Biochemist: The target is an HTH merR-type domain-containing protein from Candidatus Woesebacteria bacterium: MAEEKPVRKKKKIKLEDLPDLLTVREVADLLRVSPLTIKRWGKRGKLPAIRINSRGDRRYKKEAVLWLLGIQSNQE

The starting nanobody, numbered sequentially along its chain, is: QVQLQESGGGLVQPGGSLRLSCAASGSAYRYISAGWYRQDPGKGRELVALITSRDLEIYAGSVKGRFTISRDNAKNTVYLEMSSLKPEDTAVYYCNAAFRFIGGRIKGFWGQGTQVTVSS

Structural biologist: All structures and effects on binding discussed here are inferred by computation, not measured.

Biochemist: What do the binder substitutions T52->V, S53->A and G104->D do?

Structural biologist: They are predicted to improve binding, and this candidate becomes the working design. The starting nanobody cannot be placed reliably on the target. Now V52 and A53 in CDR2 rest against target L31 and R32, respectively, while D104 in CDR3 forms a salt bridge with target R40 and a backbone hydrogen bond to W41. Nonpolar packing and charge pairing could both contribute.

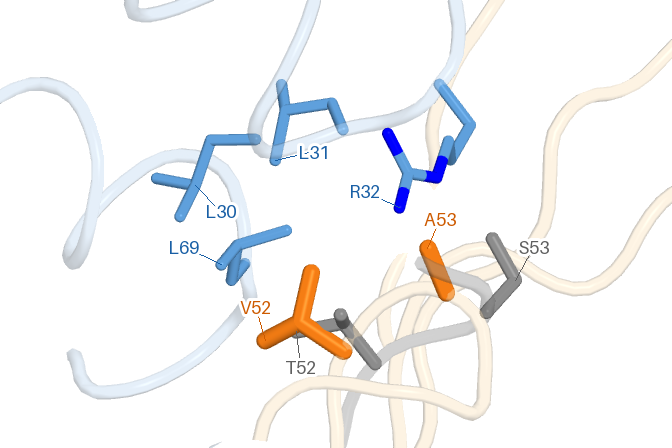
T52->V and S53->A near target L31 and R32, with the old binder overlaid on the new pose (old side chains gray, new ones orange, target residues blue). Throughout, dashed lines are the polar contacts of just the one model drawn; the discussion ignores those that don't recur across predictions.

Biochemist: What about E57->Q, I58->F and D104->Q?

Structural biologist: Predicted binding is much weaker, and no reliable pose remains. In the working design, E57 pairs its backbone with target K11 and I13, and I58 lies against target I13 and L15. Phenylalanine may be too bulky there, and neutral Q104 cannot keep the salt bridge.

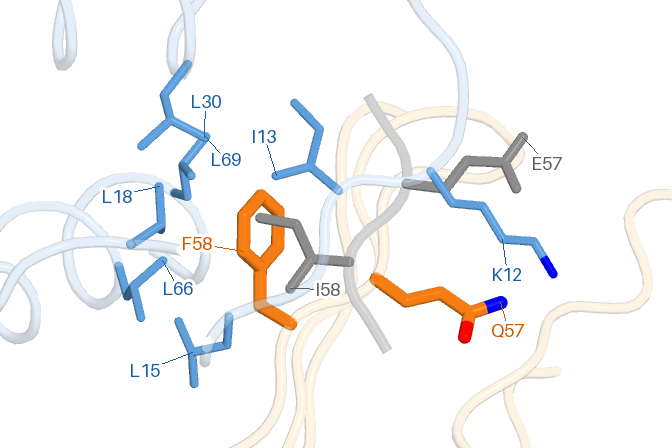
I58->F and E57->Q beside target K12, I13 and L15.

Biochemist: And S33->A, I58->L and Y59->F?

Structural biologist: Predicted affinity decreases sharply, leaving the binder's placement uncertain. Beforehand, S33 touches target L69, while Y59 contacts target K12 and pairs its backbone with I13 and L15. The substitutions only remove hydroxyls and move a branch, and the contacts don't explain so large a loss.

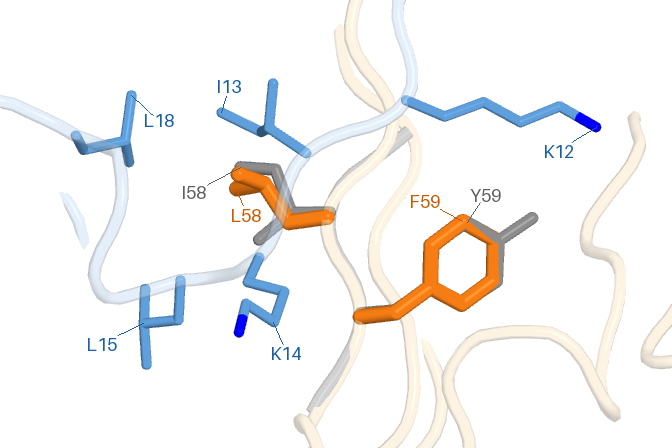
I58->L and Y59->F, overlaid on the earlier pose, near target K12, I13 and L15.

Biochemist: How does L50->W with N96->W fare?

Structural biologist: It is a poorer predicted binder, without a dependable pose. Binder L50 only grazes target L69, and N96 hydrogen-bonds to the backbone of target G70. Tryptophans may need more room than these sites offer.

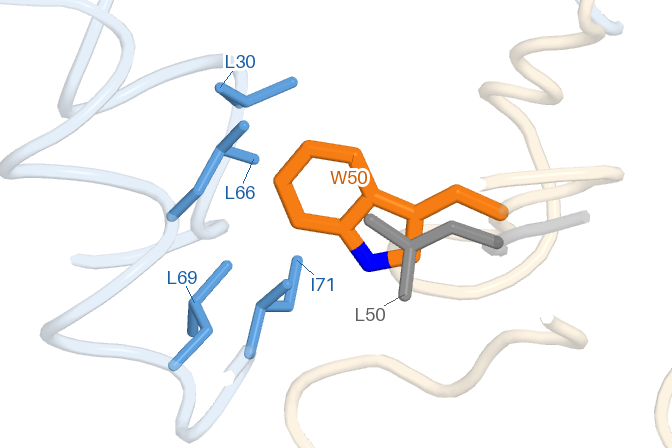
L50->W near target L30, L66, L69 and I71.

Biochemist: What follows from Y59->G, D104->Y and I106->K?

Structural biologist: The predicted effect is negative, and the complex is again ill-defined. The binder loses the ring beside target K12 and the acid paired with R40. It also puts a charge where I106 meets the hydrophobic target residues W41 and L68. Any of these could be costly.

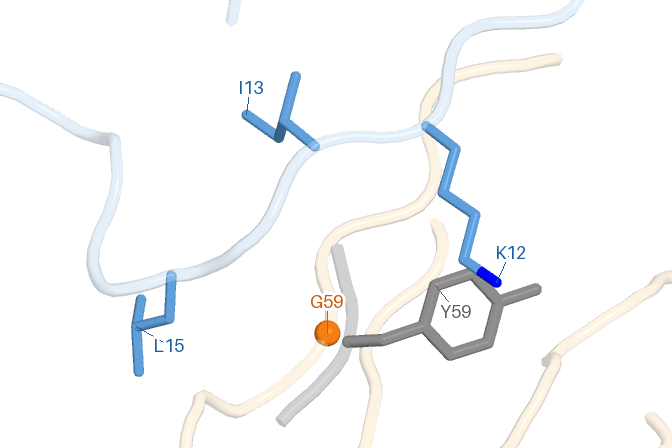
Y59->G beside target K12, I13 and L15.

Biochemist: What happens with Y29->G and R100->L?

Structural biologist: Predicted affinity increases greatly, making this the working design. Binder R100 sits near target R40, positive against positive, whereas L100 packs against target W41. Trading repulsion for hydrophobic contact is the likely reason, though Y29->G may contribute indirectly, since neither residue there holds a steady contact. Elsewhere, binder R30 gains a hydrogen bond to the backbone of target R32, and binder I32 and V52 reach target L31 and L30, respectively.

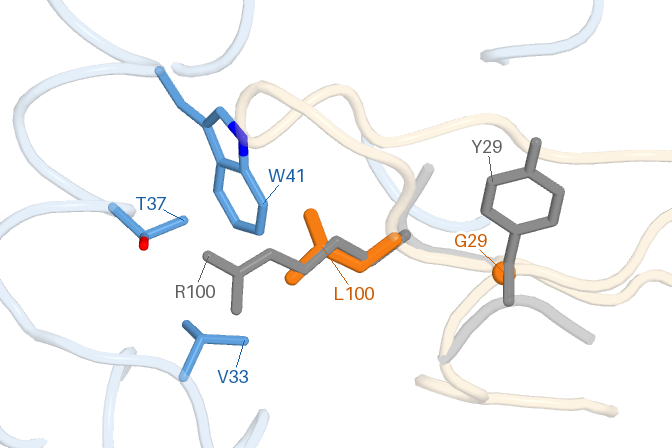
R100->L and Y29->G, with target V33, T37 and W41.

Biochemist: How about R30->S, D55->Q and E57->D?

Structural biologist: These are predicted to impair binding. Binder S30 loses the bond to target R32. Q55 exchanges salt bridges with target R8 and R32 for a hydrogen bond to the backbone of D29. D57 still touches target K12 but no longer pairs with K11 and I13. The lost polar contacts probably outweigh the new one.

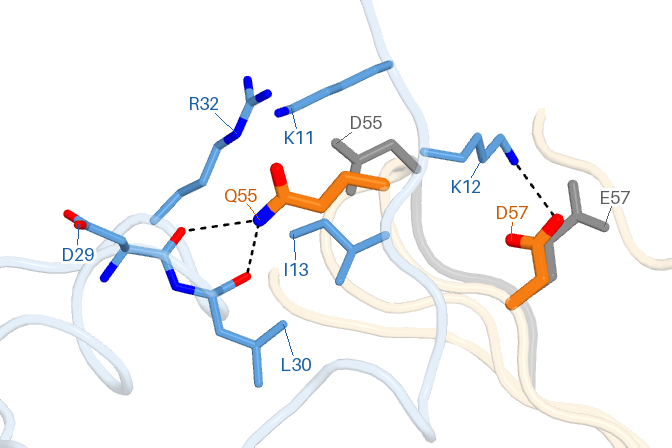
D55->Q and E57->D near target K11, I13, D29 and R32, with the old binder overlaid on the new pose.

Biochemist: And L50->F, L100->I and D104->T?

Structural biologist: That candidate is a far poorer predicted binder. F50 meets target L69 more fully, and I100 keeps the contact with target W41. T104 stays against target T37 but loses the hydrogen bond to it and the salt bridge with R40, plausibly a major cost. Binder K64 also leaves target I13 and lies near the like-charged K14, while V52 loses target L30.

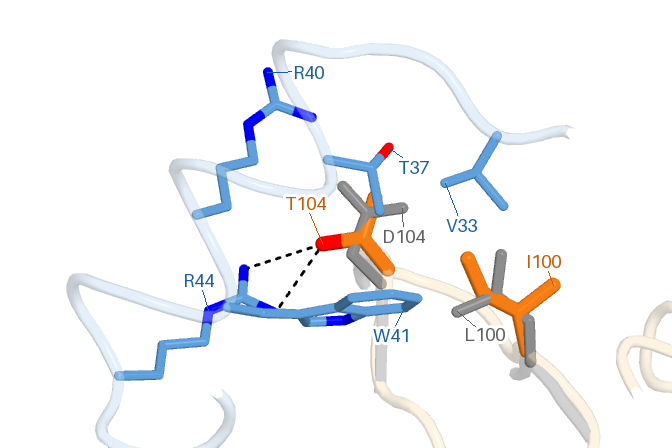
D104->T and L100->I with target T37, R40, W41 and R44.

Biochemist: What do I32->L, R54->S and I102->P bring?

Structural biologist: Predicted binding is stronger, and all three enter the working design. Binder position 32 switches from target L31 to W41. Where R54 has no lasting contact, S54 nestles against target L30 and R32 and hydrogen-bonds to the L30 backbone, suggesting that a small polar residue fits better. Binder A53 gains target L31, although D55 loses its salt bridge with target R32. Position 102 has no steady contact either way.

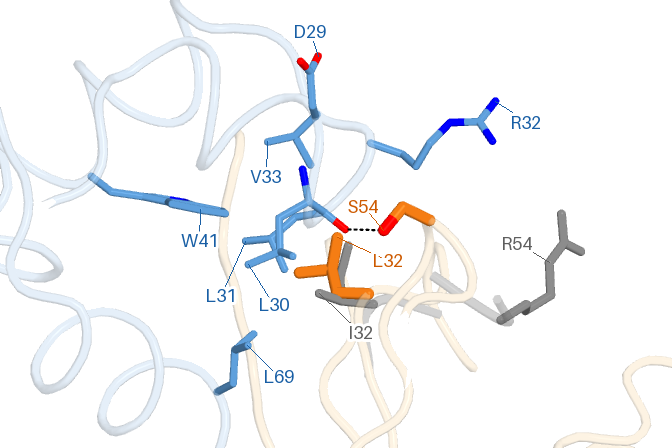
I32->L and R54->S near target L30, L31, R32 and W41.

Biochemist: What is the effect of D55->P with I106->V?

Structural biologist: Predicted affinity decreases. Position 55 still only brushes target K11, and V106 retains target W41 and L68. However, binder S54 loses a hydrogen bond to target L30, A53 leaves target L31 and K64 leaves target K12, although binder L32 gains target L69. Proline may distort CDR2.

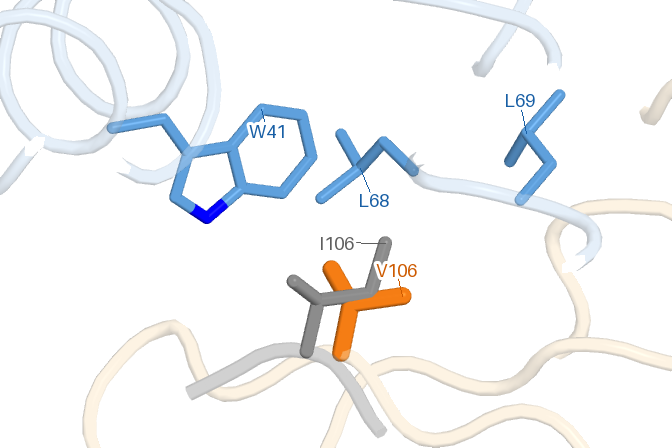
I106->V beside target W41, L68 and L69.

Biochemist: And I106->P, K107->Y and G108->A?

Structural biologist: Predicted binding is essentially unchanged, so the working design stays. P106 preserves the nonpolar contact with target W41 and L68. Y107 gives up a faint touch on target E76, and A108 meets target G70 instead of skimming Q72 and S73. This stretch seems fairly tolerant.

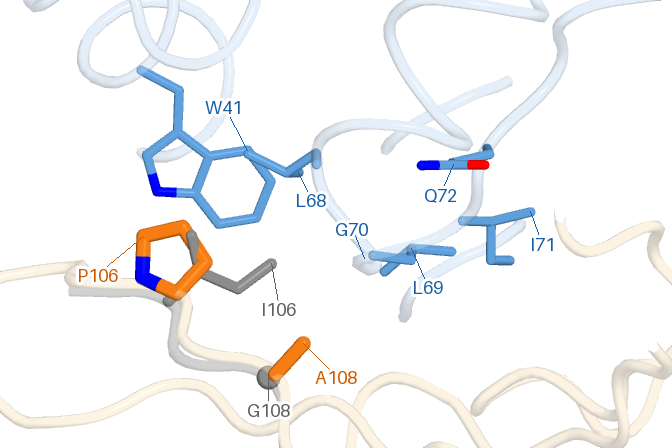
I106->P and G108->A near target W41, L68 and G70.

Biochemist: What if K107->Y comes with D55->G?

Structural biologist: The predicted effect is neutral, and neither is kept. Y107 now rests on target N74, while G55, like the aspartate, hardly reaches target K11. Neither original side chain appears essential in this design.

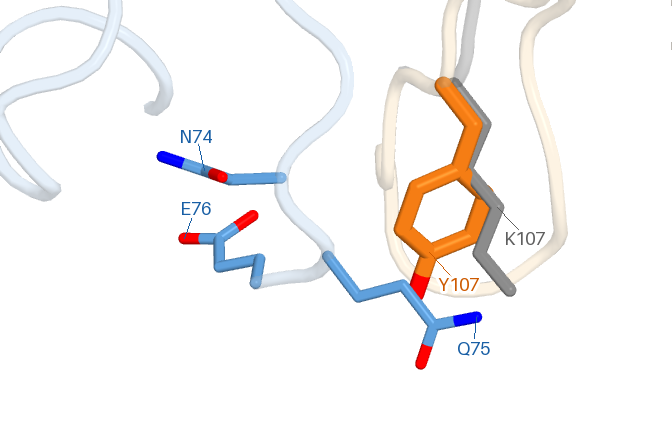
K107->Y beside target N74, Q75 and E76.

Biochemist: How do R30->W and S33->M compare with the working design?

Structural biologist: They make a poorer predicted binder. W30 loses the hydrogen bond to the backbone of target R32, and M33 contacts target L66 rather than L69. Binder Y37 and I58 pick up target W67 and L66, respectively, but V52 loses target L31. The added packing apparently fails to compensate.

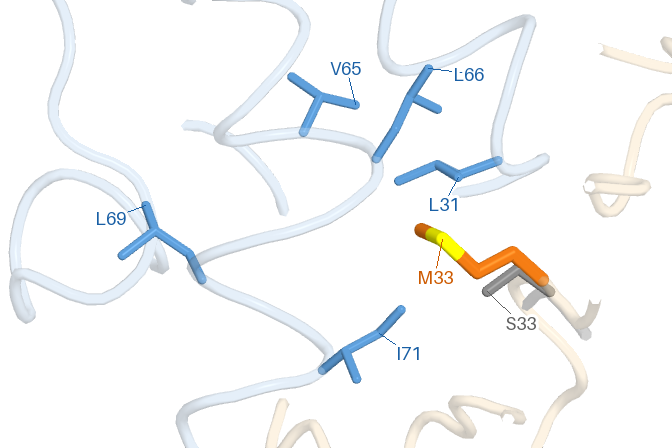
S33->M among target L31, L66 and L69.

Biochemist: What about S33->K, Y59->Q and F109->K?

Structural biologist: Predicted binding is weaker. K33 adds hydrogen bonds to the backbone of target L66 and L69, Q59 keeps tyrosine's contacts, and K109 grazes target G70 where phenylalanine has no steady partner. The binder gains packing on target L66 and W67, but K64 loses target K12 and I13, and I106 loses target L68. A long residue at 33 may unsettle the surrounding fit.

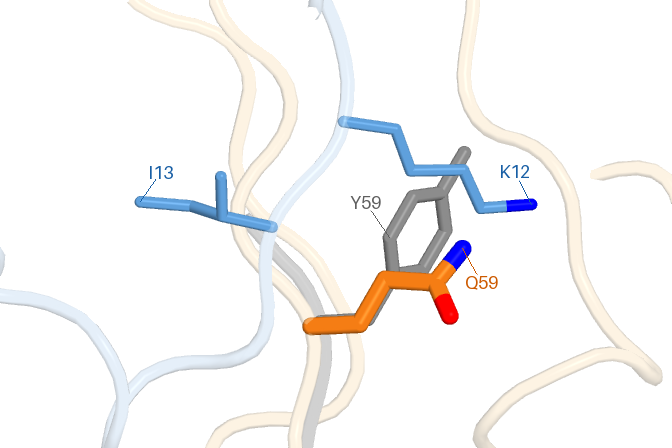
Y59->Q beside target K12 and I13.

Biochemist: And Y59->R, A98->R and D104->F?

Structural biologist: The predicted effect is strongly negative, and the binder shifts. R59 loses the backbone pairing with target I13 and L15. F104 lies against target T37, R40 and R44 but cannot form a salt bridge. Where A98 simply touches target L69, R98 spreads across L68 to G70 and bonds to the L68 backbone, perhaps displacing the binder, whose V52 and A53 both leave target L31.

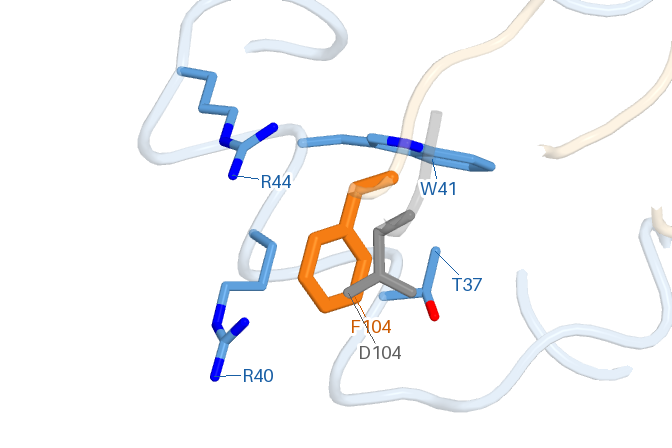
D104->F with target T37, R40, W41 and R44.

Biochemist: What do R30->E and L32->D do?

Structural biologist: They are predicted to impair binding severely. Binder E30 loses the bond to the backbone of target R32, and D32 leaves target W41, only skirting L31, V33 and L69. Binder V52 also loses target L31, despite some gains elsewhere. Placing a carboxylate beside this hydrophobic patch is probably expensive.

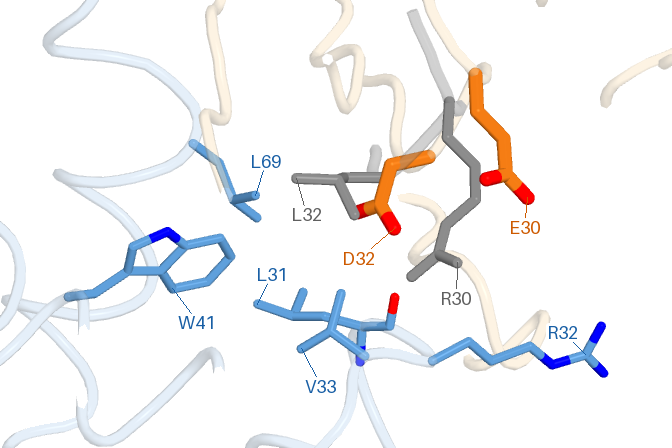
L32->D and R30->E near target L31, R32, V33 and W41.

Biochemist: How about S33->E, S54->N and F109->Y?

Structural biologist: Predicted affinity decreases steeply, and no trustworthy pose emerges. Glutamate brings charge to the site facing target L69, and asparagine may not fit where S54 meets target L30 and R32. Binder F109 has no steady contact to lose, making it a less likely cause.

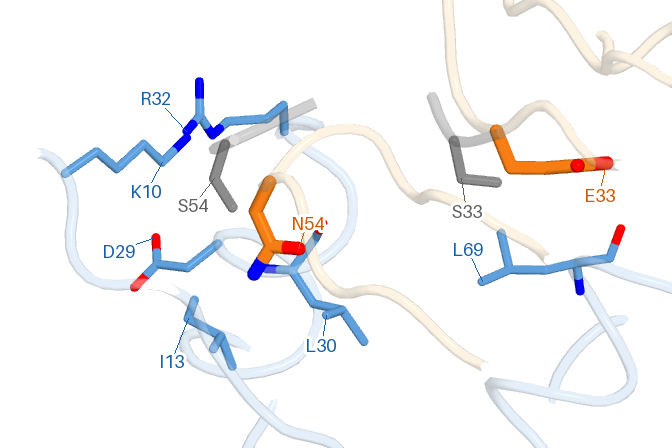
S54->N and S33->E near target L30, R32 and L69.

Biochemist: Which design comes out best overall?

Structural biologist: The one carrying Y29->G, I32->L, T52->V, S53->A, R54->S, R100->L, I102->P and G104->D. Its predicted binding is far stronger than the starting nanobody's, and its interface is modelled with confidence.

Its sequence is: QVQLQESGGGLVQPGGSLRLSCAASGSAGRYLSAGWYRQDPGKGRELVALIVASDLEIYAGSVKGRFTISRDNAKNTVYLEMSSLKPEDTAVYYCNAAFLFPGDRIKGFWGQGTQVTVSS

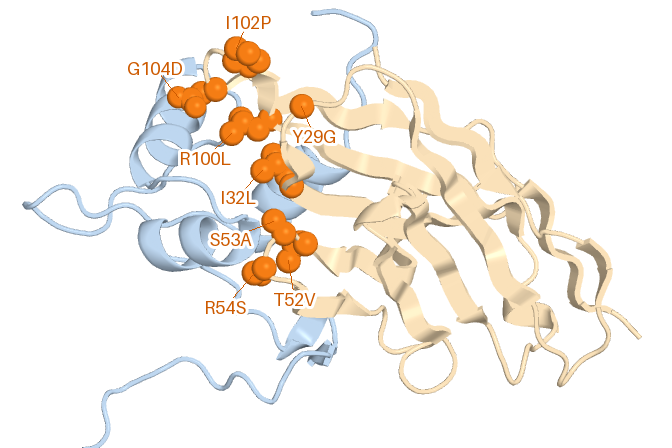
The final complex, with the target pale blue, the binder pale orange and side chains that differ from the start as orange spheres.

Biochemist: So what does this target want from a binder?

Structural biologist: The substitutions come in groups, so individual preferences are inferences. The predictions favor nonpolar side chains at binder positions 32, 100 and 106 around target W41, and aspartate at 104 to pair with target R40 and hydrogen-bond to T37.

In CDR2, they favor compact V52, A53 and S54 against target L30 to R32. Binder E57 and Y59 supply backbone pairing along target K11 to L15, with I58 packing between them. Binder R30 donates a hydrogen bond to the backbone of target R32, while small S33 and A98 accommodate target L69.

The predictions argue against a positive charge at binder position 100, acids at 30, 32 or 33, extra bulk at 33, 50, 54 or 98, and replacing I58, Y59 or D104. Even conservative substitutions at 33, 58 and 59 deserve caution.